# Mutating a minibinder against a Cytophagaceae carbohydrate-binding domain protein

The starting design is a 63-residue minibinder modelled against a carbohydrate-binding domain-containing protein from Cytophagaceae, whose sequence here may represent a single domain.

Target sequence: MKTFIFSILLVTSCRAFAQTPIDLKTLIGKPREVAEQQLTAWNIPVTPSTDDTGLWVGYDEGIQIKFKKDIITTIWIEFTDRRSGAFPFVVDAVVTPNVDIRNVVKVLGNPSETEEGFTIGDKTSGWVKWITKAYQLHCQVSDSEIYMVTLMEPDWYPGKD

Starting binder: MKILKISANPLLAGGKIYLILHLKVEDDNGEIIKAKIFYEDDDFSEDYDYPKKGDEITAEEIN

The binder's first strand lies across the target's strands and a neighboring loop. Its Ala8 and Asn9 hydrogen-bond to target Lys129, while Pro10, Leu12 and Ile17 gather around target Trp76. Binder Leu19, Tyr50 and Pro51 meet the target loop running from Trp156 to Gly159, and several binder lysines pair with target glutamates.

All structures and outcomes here come from computation, and no affinity has been measured. Every mutation is in the binder, and each variant is built from and compared with the incumbent, the best design so far.

## Aspartate in place of Ala8 and Asn9, proline in place of Lys52

The calculation strongly disfavors this variant and finds no reliable pose. In the incumbent, Ala8 lies against target Trp156 and Tyr157, and Asn9 against His138, while Lys52 in a binder loop only grazes the target. Burying carboxylates beside these rings is probably costly, even with target Lys129 nearby.

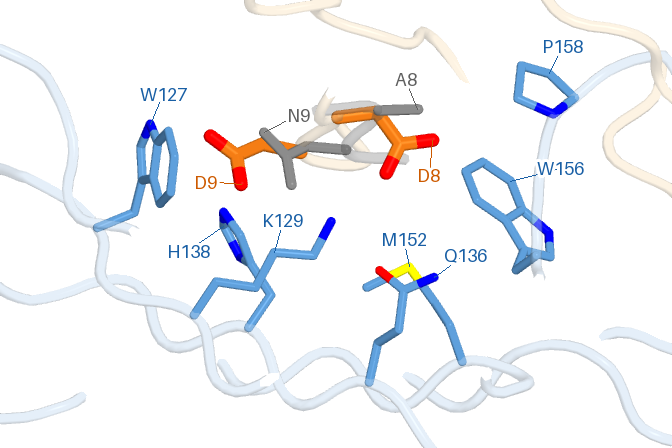
Aspartates at 8 and 9, overlaid on the incumbent's pose near target Lys129, His138 and Trp156, with old side chains gray, new ones orange and target residues blue. Only one of the repeated predictions is pictured each time, with dashes for its possible hydrogen bonds; the discussion ignores those that don't recur across predictions.

## Lysine in place of Leu12, asparagine in place of Pro51

The modelled interface deteriorates sharply, leaving the binder's placement uncertain. Leu12 rests on target Gln64 and Trp76, where a lysine would bring positive charge close to target Lys66. Pro51 makes a backbone hydrogen bond to target Tyr157, and replacing it may also loosen its loop.

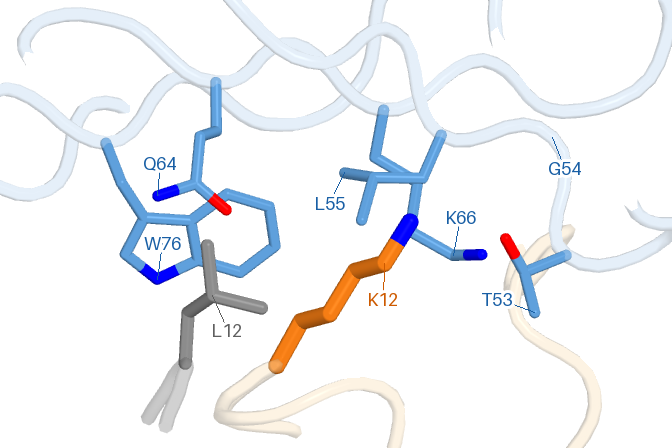
Lysine at 12, overlaid on the incumbent's pose near target Gln64, Lys66 and Trp76.

## Histidine in place of Pro10, glutamine in place of Leu12

This pair is predicted to destabilize the complex greatly, and no trustworthy pose emerges. Pro10 nestles among target Trp76, Thr150, Met152 and Trp156, and its backbone hydrogen-bonds to Trp76. Both replacements bring polar groups to a largely hydrophobic patch, so either could be responsible.

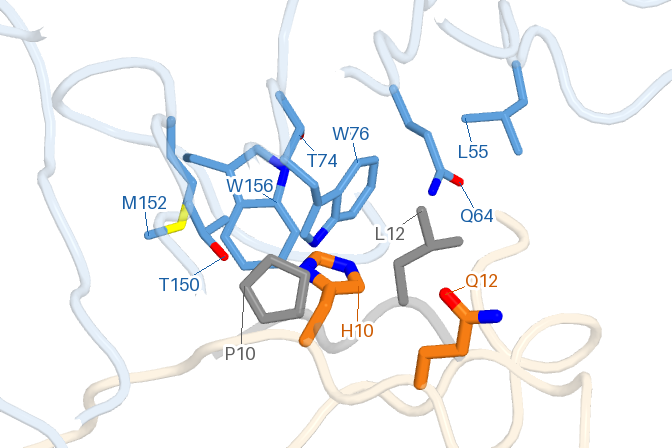
Histidine at 10 and glutamine at 12, overlaid on the incumbent's pose near target Gln64, Trp76 and Trp156.

## Valine in place of Asn9, lysine in place of Ser45

The modelled interface improves, and this variant becomes the incumbent. Val9 gives up asparagine's hydrogen bond to target Lys129 but keeps the contact with His138 and adds one with Thr150. Binder His22 also gains a hydrogen bond to target Trp127.

Valine is compact, nonpolar and well suited to strands, which makes it the likelier contributor, since Lys45 only brushes target Gly159, as the serine did. The two mutations are not tested separately.

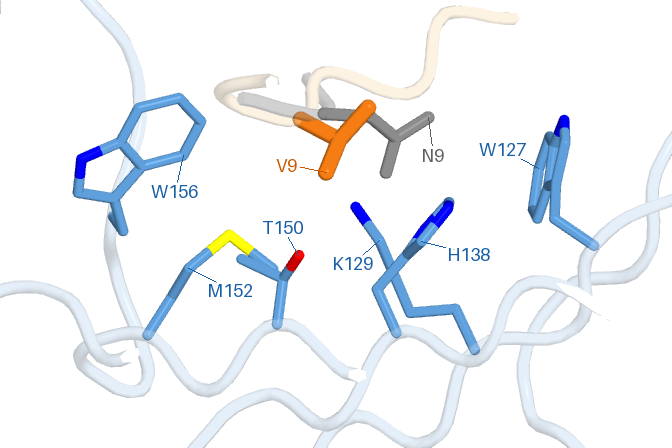
Valine at 9 beside target Lys129, His138 and Thr150.

## Glutamine in place of Val9, phenylalanine in place of Glu46

These mutations are heavily disfavored by the calculation, with no dependable pose. Glutamine is longer than valine or the original asparagine and may not fit against target His138 and Thr150. Phenylalanine removes a possible repulsion between binder Glu46 and target Asp161, but also the negative charge next to target Lys68.

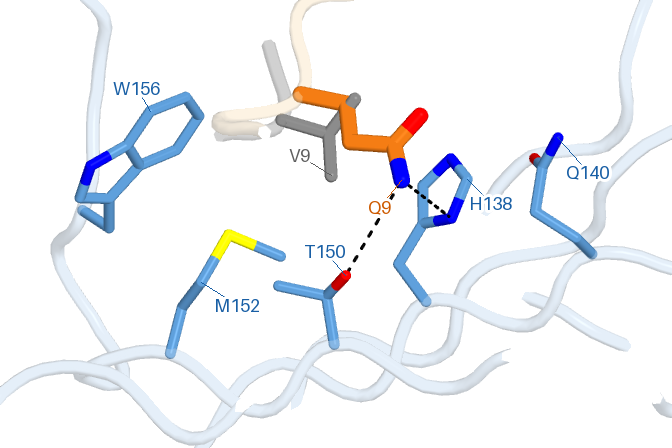
Glutamine at 9 near target His138, Thr150 and Met152.

## Valine in place of Pro10, proline in place of Lys34, arginine in place of Lys52

A large destabilization is predicted, and the pose becomes unreliable. Valine is nonpolar but lacks the ring that Pro10 sets between the target's tryptophans. Proline could distort the binder's third strand, where Lys34 hydrogen-bonds to the backbone of target Glu116. The change at Lys52, which touches target Tyr157, is chemically milder.

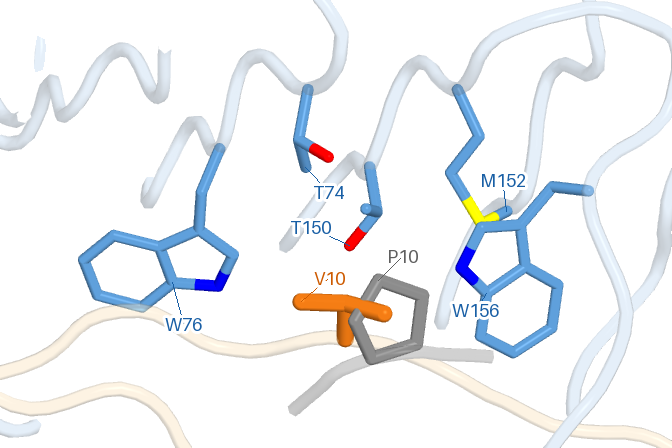
Valine at 10 near target Trp76, Met152 and Trp156.

## Phenylalanine in place of Pro10, glutamine in place of Glu46, glutamate in place of Pro51

The interface deteriorates severely in the model, which cannot settle on a placement. Phenylalanine may be too bulky for proline's niche between target Trp76 and Trp156. The loop mutations cloud that reading, as they alter residues touching target Lys68 and Tyr157.

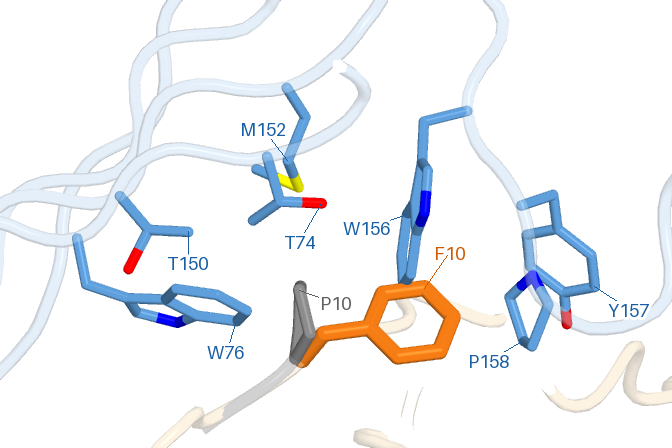
Phenylalanine at 10, overlaid on the incumbent's pose near target Trp76, Thr150 and Trp156.

## Valine in place of Ala8, glutamine in place of Glu46

The calculation weighs heavily against this pair and offers no credible pose. Ala8 fits against target Trp156, Tyr157 and Pro158 while its backbone bonds to Lys129. Valine, like the earlier aspartate, may need more room than this site offers, although neutralizing binder Glu46 could also matter.

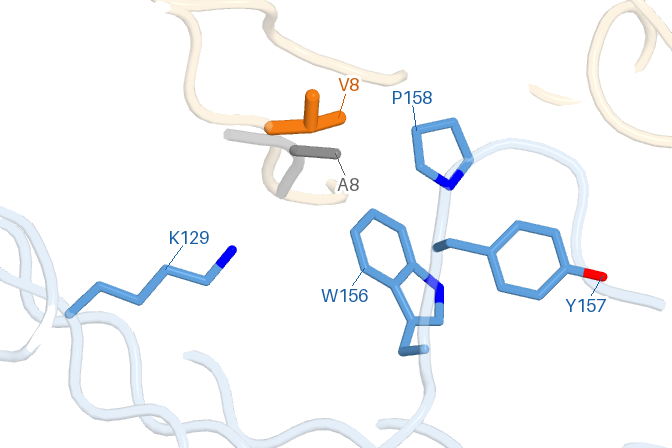
Valine at 8 near target Lys129, Trp156, Tyr157 and Pro158.

## Aspartate in place of Pro10, leucine in place of Ile17

This variant is predicted to be far less stable as a complex, and its pose is unresolved. Aspartate would put a charge into Pro10's hydrophobic niche. Leucine is a subtler change, shifting the branch point of a second-strand residue that leans on target Lys66 and Trp76.

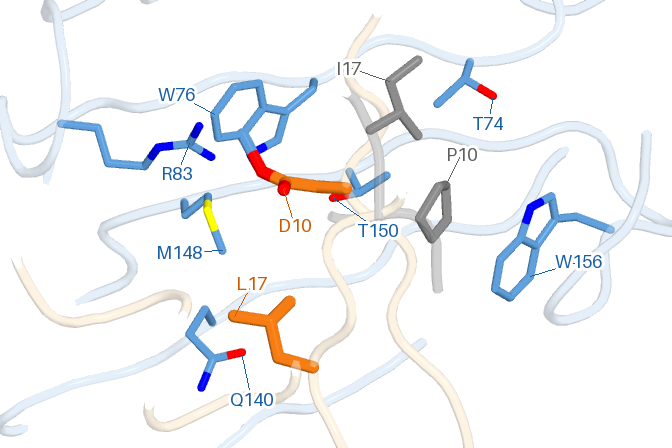
Aspartate at 10 and leucine at 17, with target Trp76, Thr150 and Trp156.

## Glutamine in place of Val9, arginine in place of Pro10, lysine in place of Ile33

Here the modelled interface deteriorates badly, and no convincing pose remains. Val9 and Pro10 together cover the target surface around His138, Thr150 and Met152, which long polar side chains probably suit poorly. Binder Ile33 has no persistent target contact, so any effect there may be indirect.

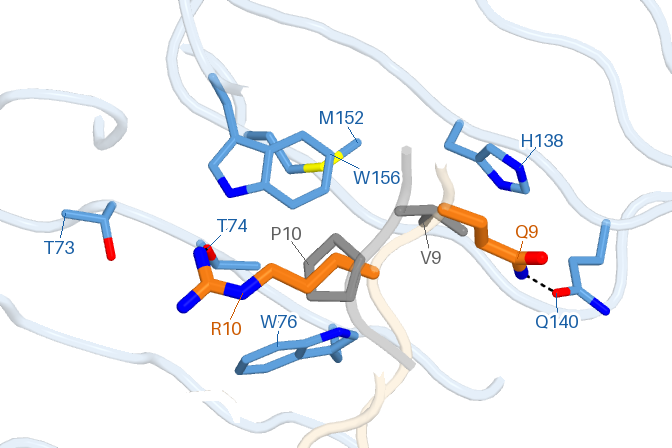
Glutamine at 9 and arginine at 10 near target Trp76, His138 and Met152.

## Arginine in place of Ile6, methionine in place of Leu19

The calculation favors this variant, which takes over as the incumbent. Ile6 only skimmed target Tyr157. Arg6 lies against that residue, bonds to it through the backbone, hydrogen-bonds to the backbone of target Lys160 and forms a salt bridge with Asp161. A long, positively charged side chain seems well matched to this loop's carbonyls and acidic end. Met19 keeps leucine's contact with target Pro158 and also reaches Trp156.

The pose shifts as well. Binder Val9 gains target Met152, Ile32 meets Glu116, and Lys34 pairs with Glu115. Binder Ser7, Glu46 and Tyr50 lose contacts with target Lys129, Lys68 and Gly159, respectively. The gain cannot be assigned to either mutation alone.

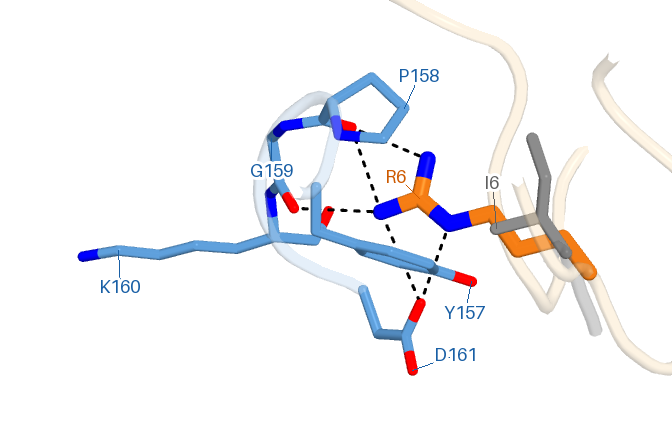
Arginine at 6 beside target Tyr157, Lys160 and Asp161.

## Glutamate in place of Pro10, isoleucine in place of Leu12, alanine in place of Tyr50

The complex is predicted to be greatly destabilized, with no well-defined pose. Glutamate brings charge into Pro10's niche, which now also includes target Thr74. Isoleucine reshapes the contact with target Gln64 and Trp76. Tyr50 by now only grazes target Pro158, making it a less obvious cause.

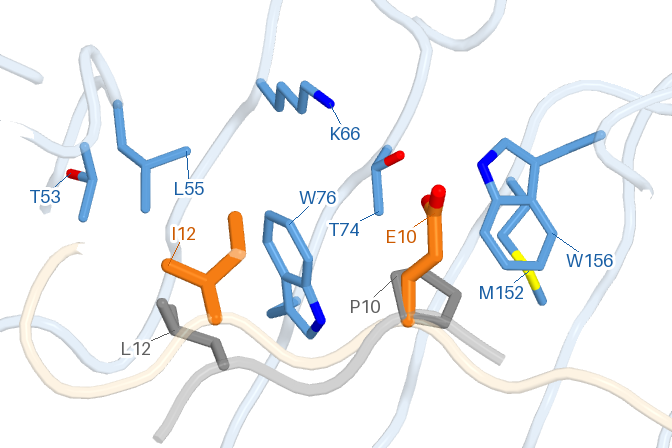
Glutamate at 10 and isoleucine at 12, overlaid on the incumbent's pose near target Leu55, Trp76 and Trp156.

## Arginine in place of Pro10, tyrosine in place of Phe44

Strongly disfavored by the calculation, this variant also lacks a reliable pose. Tyrosine adds just a hydroxyl to a binder loop residue resting on target Tyr157 and Pro158. The loss of Pro10 is the likelier cause, given how its other replacements have fared.

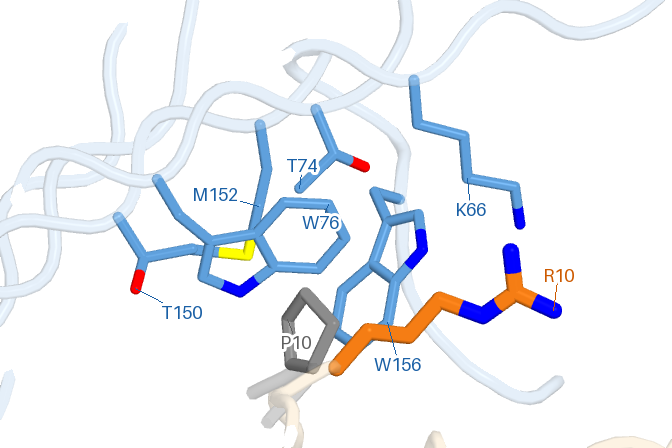
Arginine at 10, overlaid on the incumbent's pose near target Thr74, Trp76 and Trp156.

## Glutamine in place of Val9, proline in place of Leu12

The modelled interface deteriorates steeply, and the binder cannot be placed with confidence. Glutamine again replaces a compact residue, one now touching target His138, Thr150 and Met152. Proline removes leucine's reach toward target Trp76 and may kink the first strand.

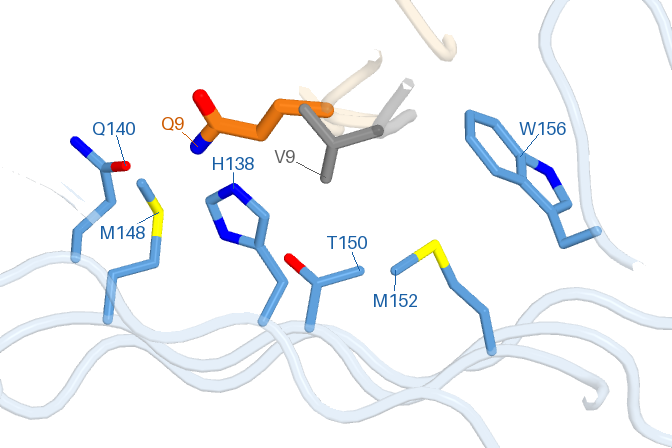
Glutamine at 9 near target His138, Thr150 and Met152.

## Glutamate in place of Val9, arginine in place of Leu12, leucine in place of Tyr50

These mutations are predicted to destabilize the complex severely, leaving its geometry in doubt. Charges replace both Val9, beside target Met152, and Leu12, on target Trp76, and shielding them from water is probably expensive. The change at Tyr50 affects only a marginal contact.

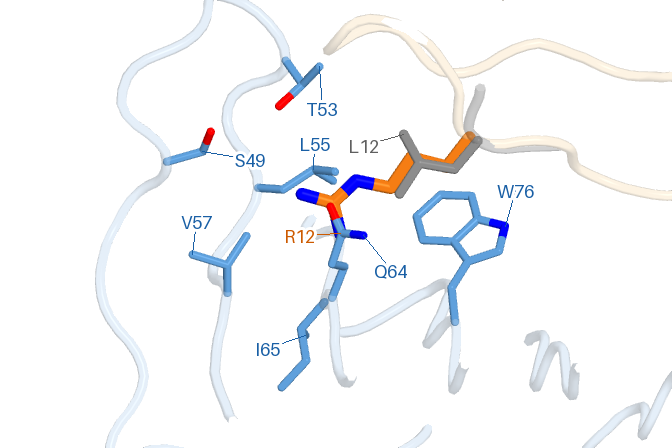
Arginine at 12, overlaid on the incumbent's pose near target Leu55, Gln64 and Trp76.

## Valine in place of Leu11, glutamate in place of Asp43

The calculation is essentially indifferent, so the incumbent stays. Val11 makes only glancing contact with target Trp76, as leucine did. Glu43 just reaches target Lys66 and Lys68, where aspartate had no lasting contact, while binder Phe44 loses its contact with target Pro158. Both mutated sites appear peripheral in this pose.

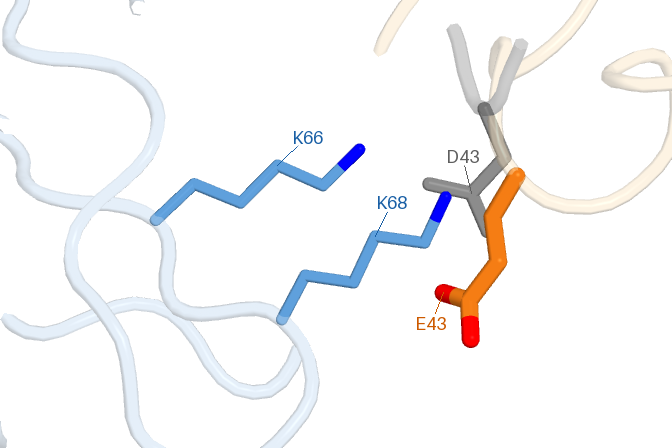
Glutamate at 43 near target Lys66 and Lys68.

## Arginine in place of Ala8, histidine in place of Tyr50

The modelled interface deteriorates drastically and yields no dependable pose. Arginine is much larger than the alanine tucked against target Trp156, Tyr157 and Pro158, and brings positive charge near Lys129. Crowding would fit every substitution tried at position 8, though histidine's role here is not isolated.

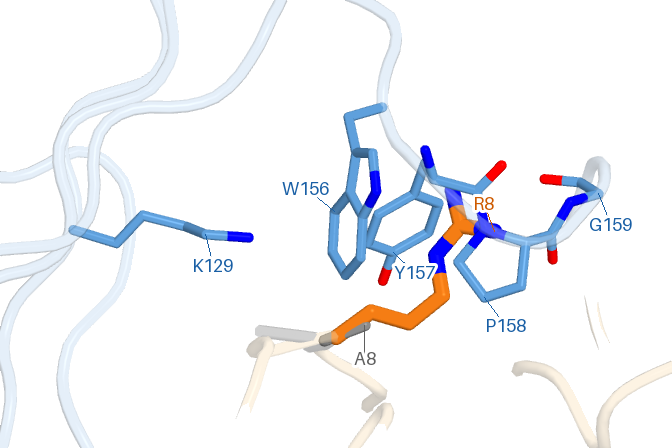
Arginine at 8, overlaid on the incumbent's pose near target Lys129, Trp156 and Tyr157.

## Phenylalanine in place of Ile17, alanine in place of Phe44

This pair is strongly disfavored by the calculation. The pose shifts, with Phe17 keeping target Trp76 but losing Lys66, and Ala44 giving up the contacts with Tyr157 and Pro158. Binder Arg6 loses its bonds to target Lys160 and Asp161, and Val9 leaves Met152. New contacts from binder Leu11, Lys34 and Glu46 apparently do not compensate.

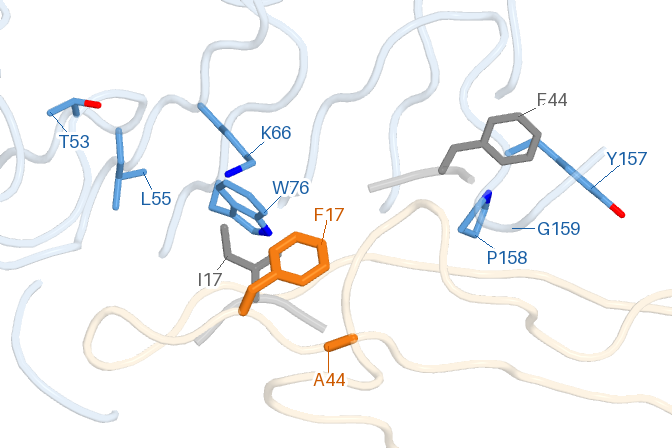
Phenylalanine at 17 and alanine at 44, with target Lys66, Trp76, Tyr157 and Pro158.

## Glutamine in place of Leu11, phenylalanine in place of Ile33, leucine in place of Ile62

This variant is predicted to stabilize the complex and becomes the incumbent. Gln11 merely brushes target Trp76, like the leucine before it, and positions 33 and 62 have no steady target contact before or after. Binder Asp42 gains a backbone hydrogen bond to target Lys66, but the mutated residues' own contacts do not explain the improvement.

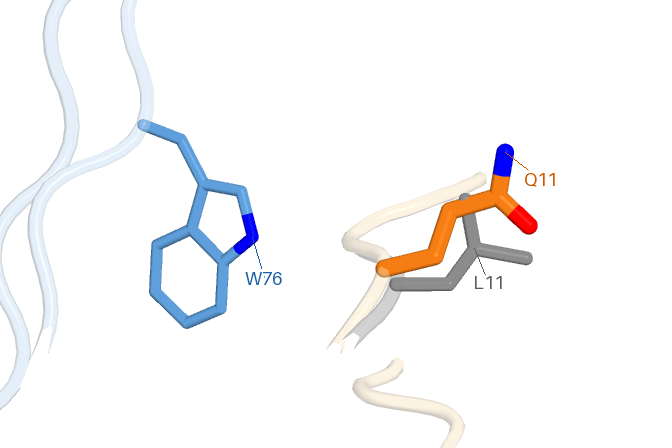
Glutamine at 11 near target Trp76.

## The final design and what the target wants

That last incumbent is the best design overall, carrying Arg6, Val9, Gln11, Met19, Phe33, Lys45 and Leu62. The calculation favors it by a wide margin over the start and predicts its interface with confidence.

Final binder: MKILKRSAVPQLAGGKIYMILHLKVEDDNGEIFKAKIFYEDDDFKEDYDYPKKGDEITAEELN

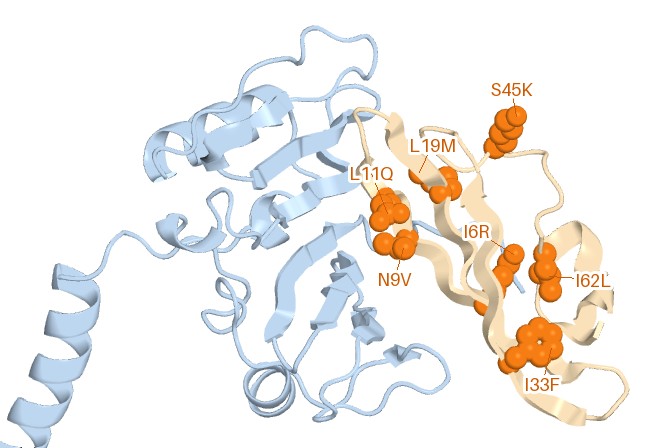
The final complex, with the target pale blue, the binder pale orange and side chains that differ from the start as orange spheres.

The predictions favor a closely fitting nonpolar center on the binder's first strand: a tiny alanine at 8 against target Trp156 and Tyr157, a compact valine at 9 over His138, Thr150 and Met152, proline at 10 between Trp76 and Trp156, and leucine at 12 on Leu55, Gln64 and Trp76. Binder Ile17, Met19 and Phe44 extend this hydrophobic cover over the target's tryptophans and adjoining loop.

Charge is favored at the rim. In the final model, binder Arg6 engages the target loop from Tyr157 to Asp161, Lys24 and Lys34 pair with target Glu116 and Glu115, and Asp43 pairs with target Lys66 and Lys68. Binder position 11 accepts both polar and nonpolar residues.

The predictions argue against enlarging Ala8, putting charged or long polar residues at 9, replacing Pro10 or Leu12, and changing Ile17 and Phe44 together. Because every variant combines mutations, these preferences are inferences, best supported where a pattern repeats, as it does at Pro10.